Biochemist: The target is a DUF2511 domain-containing protein from Gammaproteobacteria: MNIRTTLIVVILFALSGCGQSSSSGLEVSKGEFGESWPFTVESGVVDCVDGQAAIFKTGGTSYQLNGFARSSGYAPIDPIWRENPEIPGVRVNIGSMIDLALEQC

The starting antibody Fv, numbered sequentially along each chain, is: VH: EVKLVESGGGLVQPGGSRKLSCAASGFDFNFYRMAWVRQAPGKGPEWVAFIYTFASTAYYADTVTGRFTISRENAKNTLYLEMSSLRSEDTAMYYCARMFFFGTDISILDYWGQGTSVTVSS VL: DVVMTQTPLSLPVSLGDQASISCRSSQSLLYSDGNTYLHWYLQKPGQSPKLLIYKVSNRFSGVPDRFSGSGSGTDFTLKISRVEAEDLGVYFCSQSVQGPPTFGGGTKLEIK

Structure prediction before any mutation:
């Protein structure tokens, strides 16, 4: 619910960007997304780099969410990408996280 | 079970307008990108538009850009396609479809509705 | 846009026959992640297309093992080892690697 108040990122971006910020990261967590949460970790930050690269930051690592991020050398998402509990060998749909990251562009 | 039900098709004159609806159930609609795809008689499907999950960001085929608008009401589990300046080449069965990401880069259309027919004729 | 060309346009068979459907793309469907994004759909009479095979050879949920996909680059094949009545309809290939997703014109599998 209160993503904006936990947007500690807003304070960080306000301090670091004496002006407008167009690509600030967004904090996301399992509690906000329930069964649709696609990661094995409990929280992190989705962000957009270079206007196209969607990433998920957690535990000091930036993970790729799209092809632009992979081309930029970000870590493969596979180690933290949750398996679909209903369909073995298929992962949880990640489209919503990609979209939230791209909204930060 | 995933279910997508389109409505709002029918006969329309060239230059006319039509709004299609797609009612979704059996999945968390809010967390899936959605698309419209059309299929002219005797032809293969043609992608029309898709829309992001949480925002109004949308993308359109060149053949419909400026004339069609895709939108969604997540609270109602409903996808829309507003069509204006309709032409005879827009005559088709219109399907809504769910986008699913099997990899981080590429999605597919894993479930399609039954379709609603739009015929543009005088 | 990537053009998808299917052959044959119509494939008459007897039940129990093996069927083979070809799809050719105007560009390679190999993506930079090492995957090839070629998919197959079946549209039974009066129905919408349903996903059958994704990424060349992976059967979607509920698809019988008599369906198999193969190919690489620009040339792909869908095989049905023993055609059953429920397999009749129009088969479409599709790509999702480049620009807008595009579809083939279809191959109608029908009884002789």
């Amino acid at each position: 619910m209160n993503i904006r108040t936990t947007l500690i990122v807003v304070i960080l971006f306000a301090l670091s960007g004496c002006g407008q910020s167009s690509s600030s990261g967004l904090e996301v967590s399992k509690g906000e997304f329930g069964e649709s949460w696609p990661f094995t970790v409990e929280s992190g930050v989705v962000d957009c780099v270079d206007g196209q690269a969607a990433i998920f930051k957690t535990g000091g690592t930036s993970y790729q969410l799209n092809g632009f991020a992979r081309s930029s050398g970000y870590a493969p998402i596979d180690p933290i990408w949750r398996e679909n509990p209903e369909i073995p060998g298929v992962r949880v749909n990640i489209g919503s996280m990609i979209d939230l990251a791209l909204e930060q562009c | 079970e995933v279910k997508l039900v389109e409505s709002g098709g029918g006969l329309v004159q060239p230059g006319g307008s039509r709004k299609l609806s797609c009612a979704a159930s059996g999945f968390d609609f809010n967390f899936y990108r959605m698309a419209w795809v059309r299929q002219a008689p005797g032809k293969g499907p043609e992608w029309v538009a898709f829309i992001y999950t949480f925002a109004s960001t949308a993308y359109y085929a060149d053949t419909v850009t400026g004339r069609f608008t895709i939108s969604r009401e997540n609270a109602k589990n409903t996808l829309y396609l507003e069509m204006s300046s309709l032409r005879s080449e827009d005559t088709a069965m219109y399907y809504c479809a769910r986008m699913f990401f099997f990899g981080t880069d590429i999605s597919i259309l894993d479930y399609w509705g039954q379709g609603t027919s739009v015929t543009v004729s005088s | 846009d990537v053009v998808m060309t299917q052959t044959p346009l119509s494939l008459p068979v007897s039940l129990g026959d093996q069927a083979s459907i070809s799809c050719r793309s105007s560009q390679s469907l190999l993506y930079s992640d090492g995957n090839t994004y070629l998919h197959w759909y079946l549209q039974k009479p009066g129905q919408s297309p349903k996903l059958l095979i994704y990424k060349v050879s992976n059967r979607f949920s509920g698809v019988p093992d008599r369906f198999s996909g193969s190919g690489s680059g620009t040339d792909f094949t869908l095989k049905i080892s023993r055609v059953e009545a429920e397999d009749l309809g129009v088969y479409f290939c599709s790509q999702s690697v480049q620009g807008p997703p595009t579809f083939g014109g279809g191959t109608k599998l029908e009884i002789k």

Structural biologist: All structures and binding outcomes here are computed, and none has been checked by experiment.

Biochemist: Would you expect heavy-chain D105K to loosen the antibody's hold on the target?

Structural biologist: Yes, the predicted hold is far looser. In CDR-H3, D105 touches target N66, hydrogen-bonds to the backbone of G67 and forms a salt bridge with R70. Lysine probably repels that arginine, though the variant's pose is too uncertain to assign contacts.

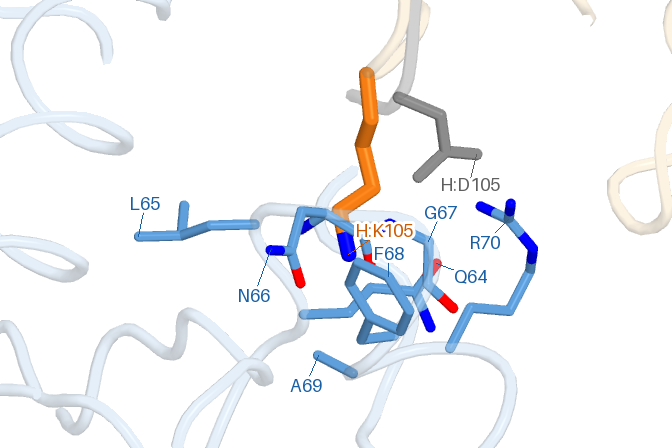
Heavy-chain D105K laid onto the earlier pose near target N66, G67 and R70, with the old side chain gray, the new one orange and target residues blue. Dashes in these pictures mark polar contacts in a single prediction; the description keeps to bonds found in a majority of the models.

Biochemist: Does light-chain Y31K leave predicted binding unchanged?

Structural biologist: No, it goes down. This CDR-L1 tyrosine only grazes target G67 and R70, and lysine makes no lasting contact. Heavy-chain D105 loses its salt bridge to R70, and heavy-chain T104 leaves target L65. Added positive charge may disturb this patch.

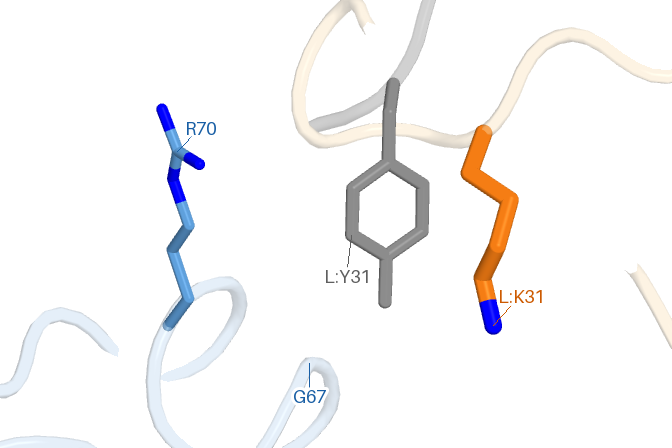
Light-chain Y31K with target G67 and R70.

Biochemist: Does heavy-chain Y32D make this a better binder?

Structural biologist: No, a worse one in the prediction. Y32 in CDR-H1 rests against target N93. Aspartate hydrogen-bonds to N93 instead, but heavy-chain F31 loses its backbone bond to that residue, and the same salt bridge and L65 contact disappear. The ring may help position its neighbours.

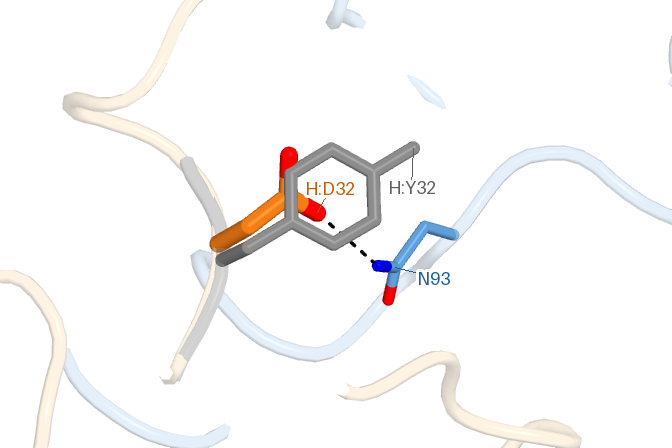
Heavy-chain Y32D beside target N93.

Biochemist: Tell me plainly whether heavy-chain T104I helps or harms predicted binding.

Structural biologist: It helps. Threonine at this CDR-H3 position touches target L65 and W81, while isoleucine lies against Q64, L65, N66 and R70. A larger, nonpolar side chain probably covers the surface around L65 better. This variant becomes the best design so far.

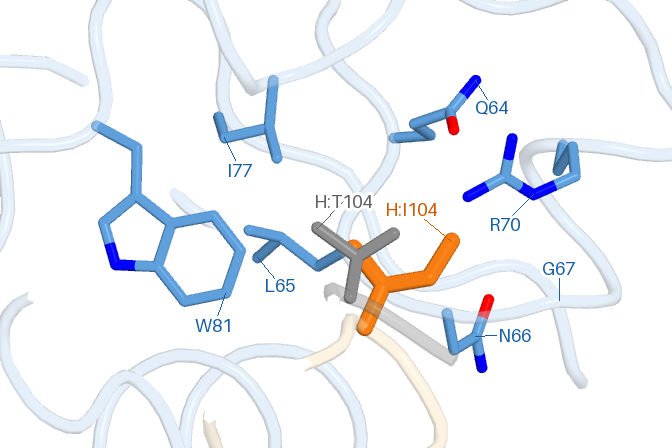
Heavy-chain T104I among target Q64, L65, N66, R70 and W81.

Biochemist: What consequence does heavy-chain F54Y have for binding?

Structural biologist: Essentially none is predicted. F54 in CDR-H2 sits against target S96 and L100. Tyrosine meets target R4, D99 and E103 instead, and light-chain Y54 picks up target I87. That looks like an even trade, and phenylalanine stays.

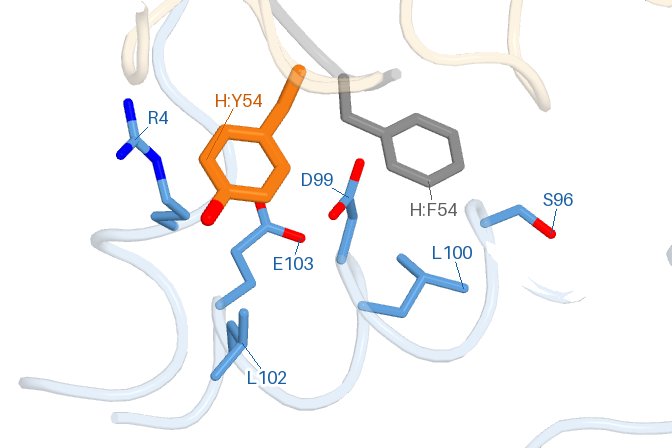
Heavy-chain F54Y with target R4, S96, D99, L100 and E103.

Biochemist: Would you expect heavy-chain D105E to loosen the hold?

Structural biologist: No, the modelled hold is about the same. In the best design so far, aspartate touches target N66 and bonds to the G67 backbone. Glutamate rests on G67 and forms a salt bridge with R70. Either acid seems to suit the site, and aspartate remains.

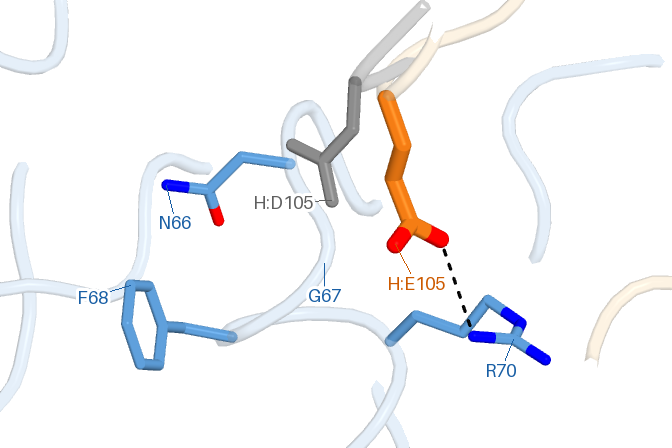
Heavy-chain D105E near target N66, G67 and R70.

Biochemist: Does heavy-chain Y52D leave binding unchanged?

Structural biologist: No, predicted binding falls sharply. Y52 in CDR-H2 lies against target D99 and L102. Aspartate loses L102 and brings a negative charge close to target D99 and E103. Repulsion likely outweighs the new hydrogen bond from heavy-chain S56 to E103.

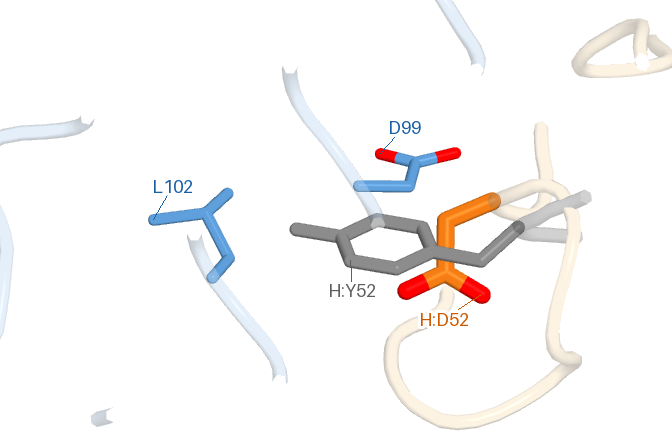
Heavy-chain Y52D beside target D99 and L102.

Biochemist: Does heavy-chain F100D give a better predicted binder?

Structural biologist: No, a worse one. This CDR-H3 ring covers target V90 and N93, whereas aspartate keeps only N93. Heavy-chain F101 also loses its backbone hydrogen bond to N93. A small, charged group is probably a poor partner for the nonpolar valine.

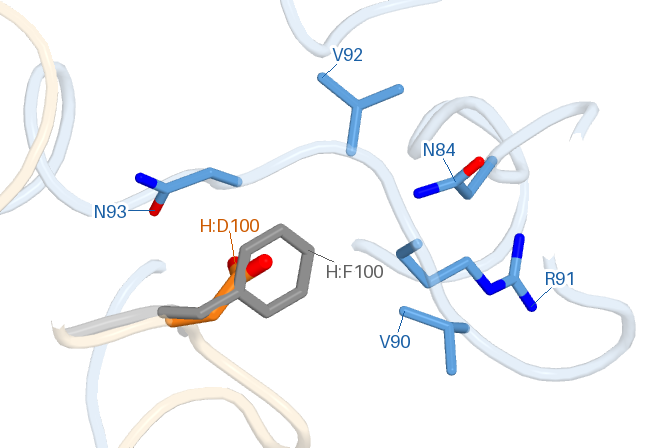
Heavy-chain F100D with target V90 and N93.

Biochemist: Plainly, does heavy-chain F101L help or harm?

Structural biologist: It harms predicted binding. F101, also in CDR-H3, bonds through its backbone to target N93 and lays its ring against G95 and I98. Leucine keeps the bond and the G95 contact but misses I98, suggesting that reach matters here.

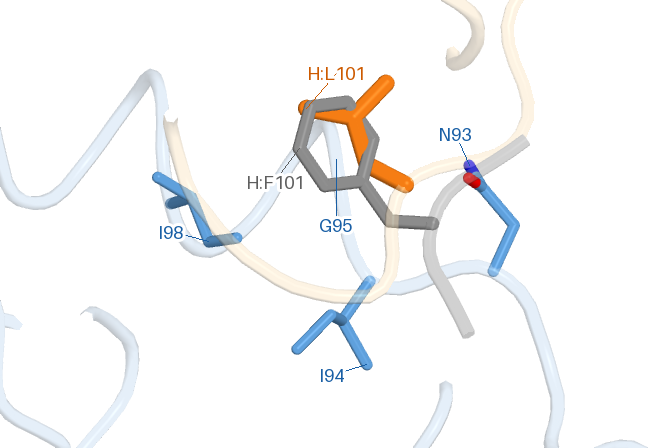
Heavy-chain F101L near target N93, G95 and I98.

Biochemist: What consequence do heavy-chain Y52L and G103N have together?

Structural biologist: Predicted binding becomes stronger. Leucine keeps the contact with target D99 and gives up L102, while CDR-H3 position 103 only brushes target W81 before and after. Heavy-chain F54 gains target D99 and E103, and heavy-chain D105 leaves N66. Neither swap can be credited alone, but both carry forward in the best design so far.

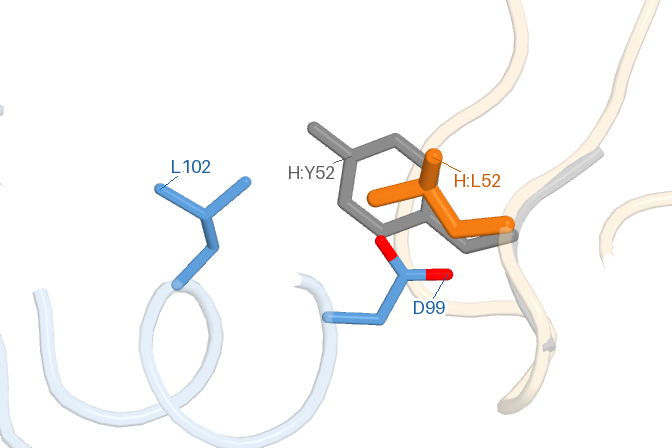
Heavy-chain Y52L with target D99 and L102.

Biochemist: Would you expect heavy-chain Y32Q to loosen the hold?

Structural biologist: Yes, the predicted hold loosens greatly. Like aspartate, glutamine replaces the ring's contact with a hydrogen bond to target N93. Despite some new contacts, heavy-chain F31 loses its bond to N93 and heavy-chain D28 its bond to target S36. Since a neutral replacement also suffers, the missing ring is a likelier cause than charge.

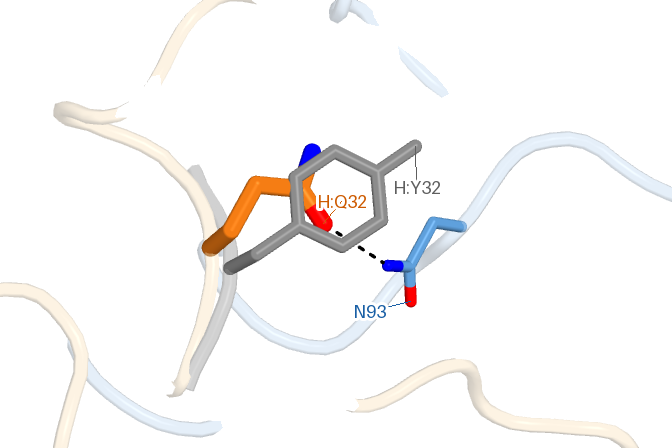
Heavy-chain Y32Q beside target N93, with the old binder laid onto the new pose.

Biochemist: Does heavy-chain D105Y leave binding unchanged?

Structural biologist: No, computed binding drops steeply. Here aspartate holds both the target's G67 backbone and R70. Tyrosine finds no stable partner, and the pose shifts. Together with the lysine and glutamate variants, this suggests the site needs an acid.

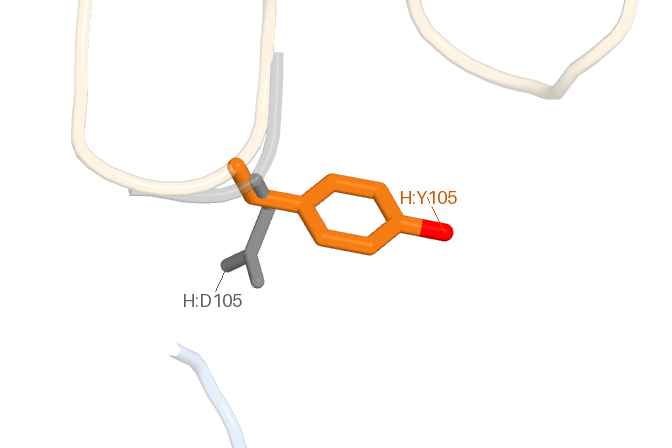
Heavy-chain D105Y, with the old binder laid onto the new pose and no target residue close enough to draw.

Biochemist: Does heavy-chain S107T make a better binder?

Structural biologist: Yes, by prediction it does. Neither side chain at this CDR-H3 position makes lasting contact with the target. Heavy-chain F101 gains target I94, while heavy-chain T53 leaves S96 and F54 leaves E103. These contacts don't clearly explain the gain. T107 joins the best design so far.

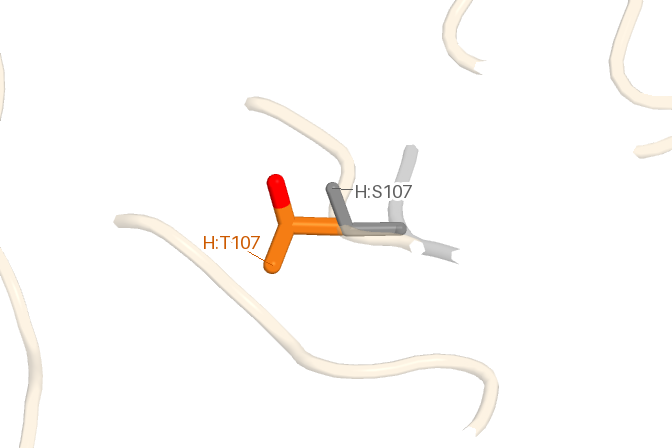
Heavy-chain S107T, with no target residue close enough to draw.

Biochemist: Tell me plainly, does heavy-chain F102L help or harm?

Structural biologist: It helps, in the model. By now this CDR-H3 ring only skims target W81 and V90, and leucine skims just W81. The ring appears dispensable, though no new contact accounts for the improvement. The swap is kept in the best design so far.

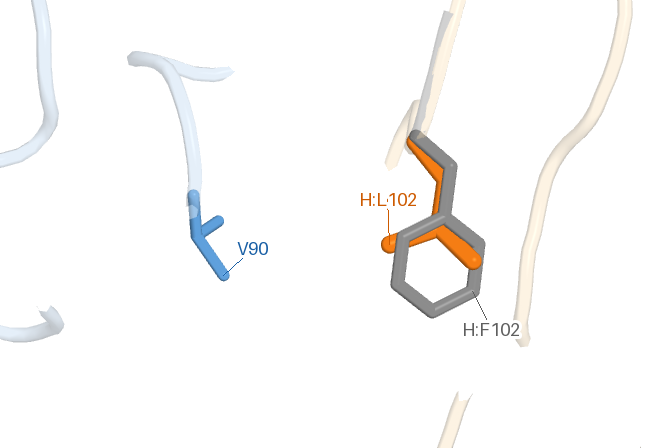
Heavy-chain F102L near target V90.

Biochemist: What does heavy-chain T53M do to binding?

Structural biologist: Predicted binding is about the same. T53 in CDR-H2 hydrogen-bonds to target D99 through both backbone and side chain. Methionine keeps the backbone bond and adds contact with target S96 and L100, while heavy-chain F31 loses its bond to N93. The extra packing may offset the lost bonds. Threonine stays.

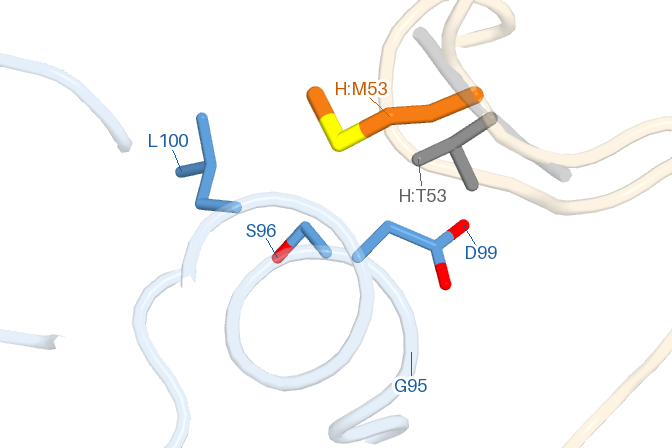
Heavy-chain T53M with target S96, D99 and L100.

Biochemist: Would you expect heavy-chain F101V to loosen the hold?

Structural biologist: Yes, it is predicted to be much looser. Phenylalanine now spans target I94, G95 and I98. Valine keeps the backbone bond to N93 but reaches only I94, and heavy-chain I104 loses its current contact with target W81. Shorter than leucine, valine probably leaves more of this surface uncovered.

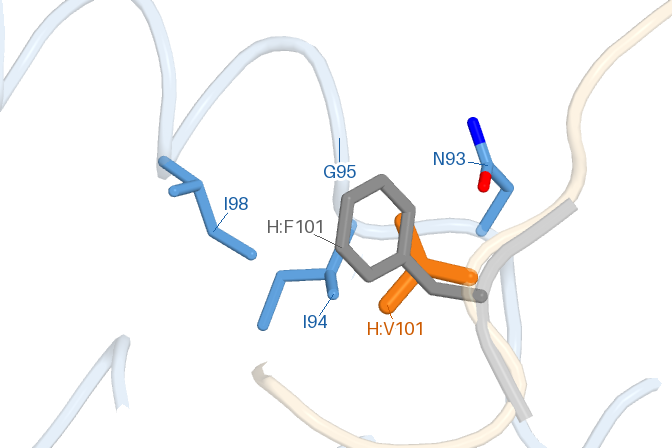
Heavy-chain F101V with target N93, I94, G95 and I98.

Biochemist: Do heavy-chain T53R and F101Q together leave binding unchanged?

Structural biologist: No, predicted binding goes far down. Arginine trades threonine's side-chain bond to target D99 for one to the S96 backbone. Glutamine keeps the ring's partners, target N93, I94, G95 and I98, but a polar amide may suit the isoleucines poorly. Heavy-chain F31 also loses its N93 bond, and I104 its W81 contact. The blame can't be divided between the swaps.

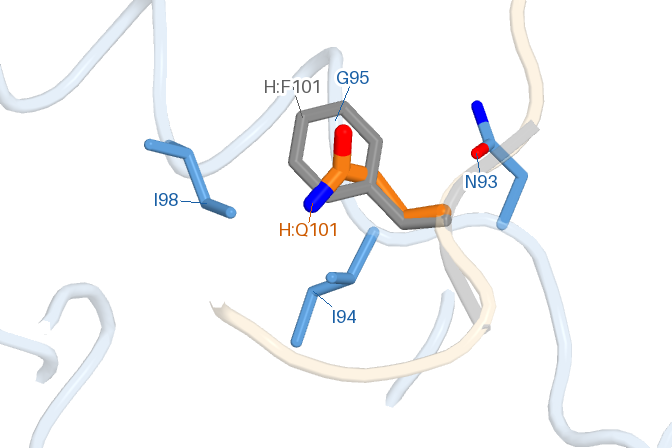
Heavy-chain F101Q near target N93, I94, G95 and I98, with the old binder laid onto the new pose.

Biochemist: Do heavy-chain R33S and F100W make a better binder?

Structural biologist: No, a far worse one in the prediction. R33 in CDR-H1 forms a salt bridge with target D99, whereas serine merely grazes G95. Tryptophan keeps target V90 and N93 and adds N84 and I87, but heavy-chain Y32 leaves N93 and F31 loses its bond there. The lost charge pair or the bulkier ring could be responsible, as neither swap is tested alone.

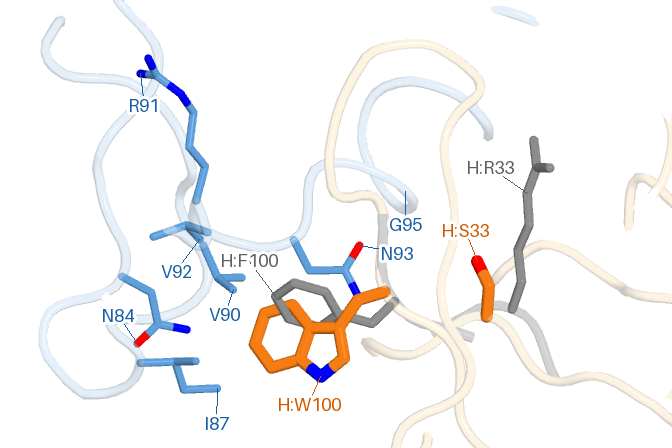
Heavy-chain R33S and F100W with target N84, I87, V90, N93 and G95.

Biochemist: Which design is best overall?

Structural biologist: The one carrying heavy-chain Y52L, G103N, T104I, S107T and F102L. It is predicted to bind far better than the start, with a confidently modelled interface. Its sequence is: VH: EVKLVESGGGLVQPGGSRKLSCAASGFDFNFYRMAWVRQAPGKGPEWVAFILTFASTAYYADTVTGRFTISRENAKNTLYLEMSSLRSEDTAMYYCARMFFLNIDITILDYWGQGTSVTVSS VL: DVVMTQTPLSLPVSLGDQASISCRSSQSLLYSDGNTYLHWYLQKPGQSPKLLIYKVSNRFSGVPDRFSGSGSGTDFTLKISRVEAEDLGVYFCSQSVQGPPTFGGGTKLEIK

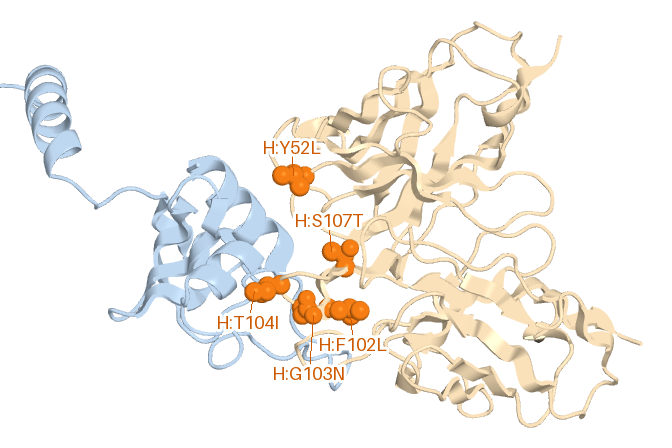
The final complex, with the target pale blue, the binder pale orange and side chains that differ from the start as orange spheres.

Biochemist: So what does this target want from a binder?

Structural biologist: Around target N93, the predictions favor aromatic rings: heavy-chain Y32 against N93, F100 over V90, and F101 across I94, G95 and I98. The backbones of heavy-chain F31 and F101 supply hydrogen bonds to N93. Near target L65 and W81, they favor a nonpolar side chain such as heavy-chain I104.

Opposite charges pair up on either side. Target R70 is best met by aspartate or glutamate at heavy-chain 105, with light-chain Y31 adding a hydrogen bond. Target D99 pairs with heavy-chain R33 and bonds to T53, where methionine is also tolerated. Heavy-chain 54 accepts phenylalanine or tyrosine.

The predictions argue against lysine near target R70, an acid at heavy-chain 52 facing target D99 and E103, and smaller or more polar replacements for the rings at heavy-chain 32, 100 and 101. A new hydrogen bond does not make up for losing the ring at heavy-chain 32.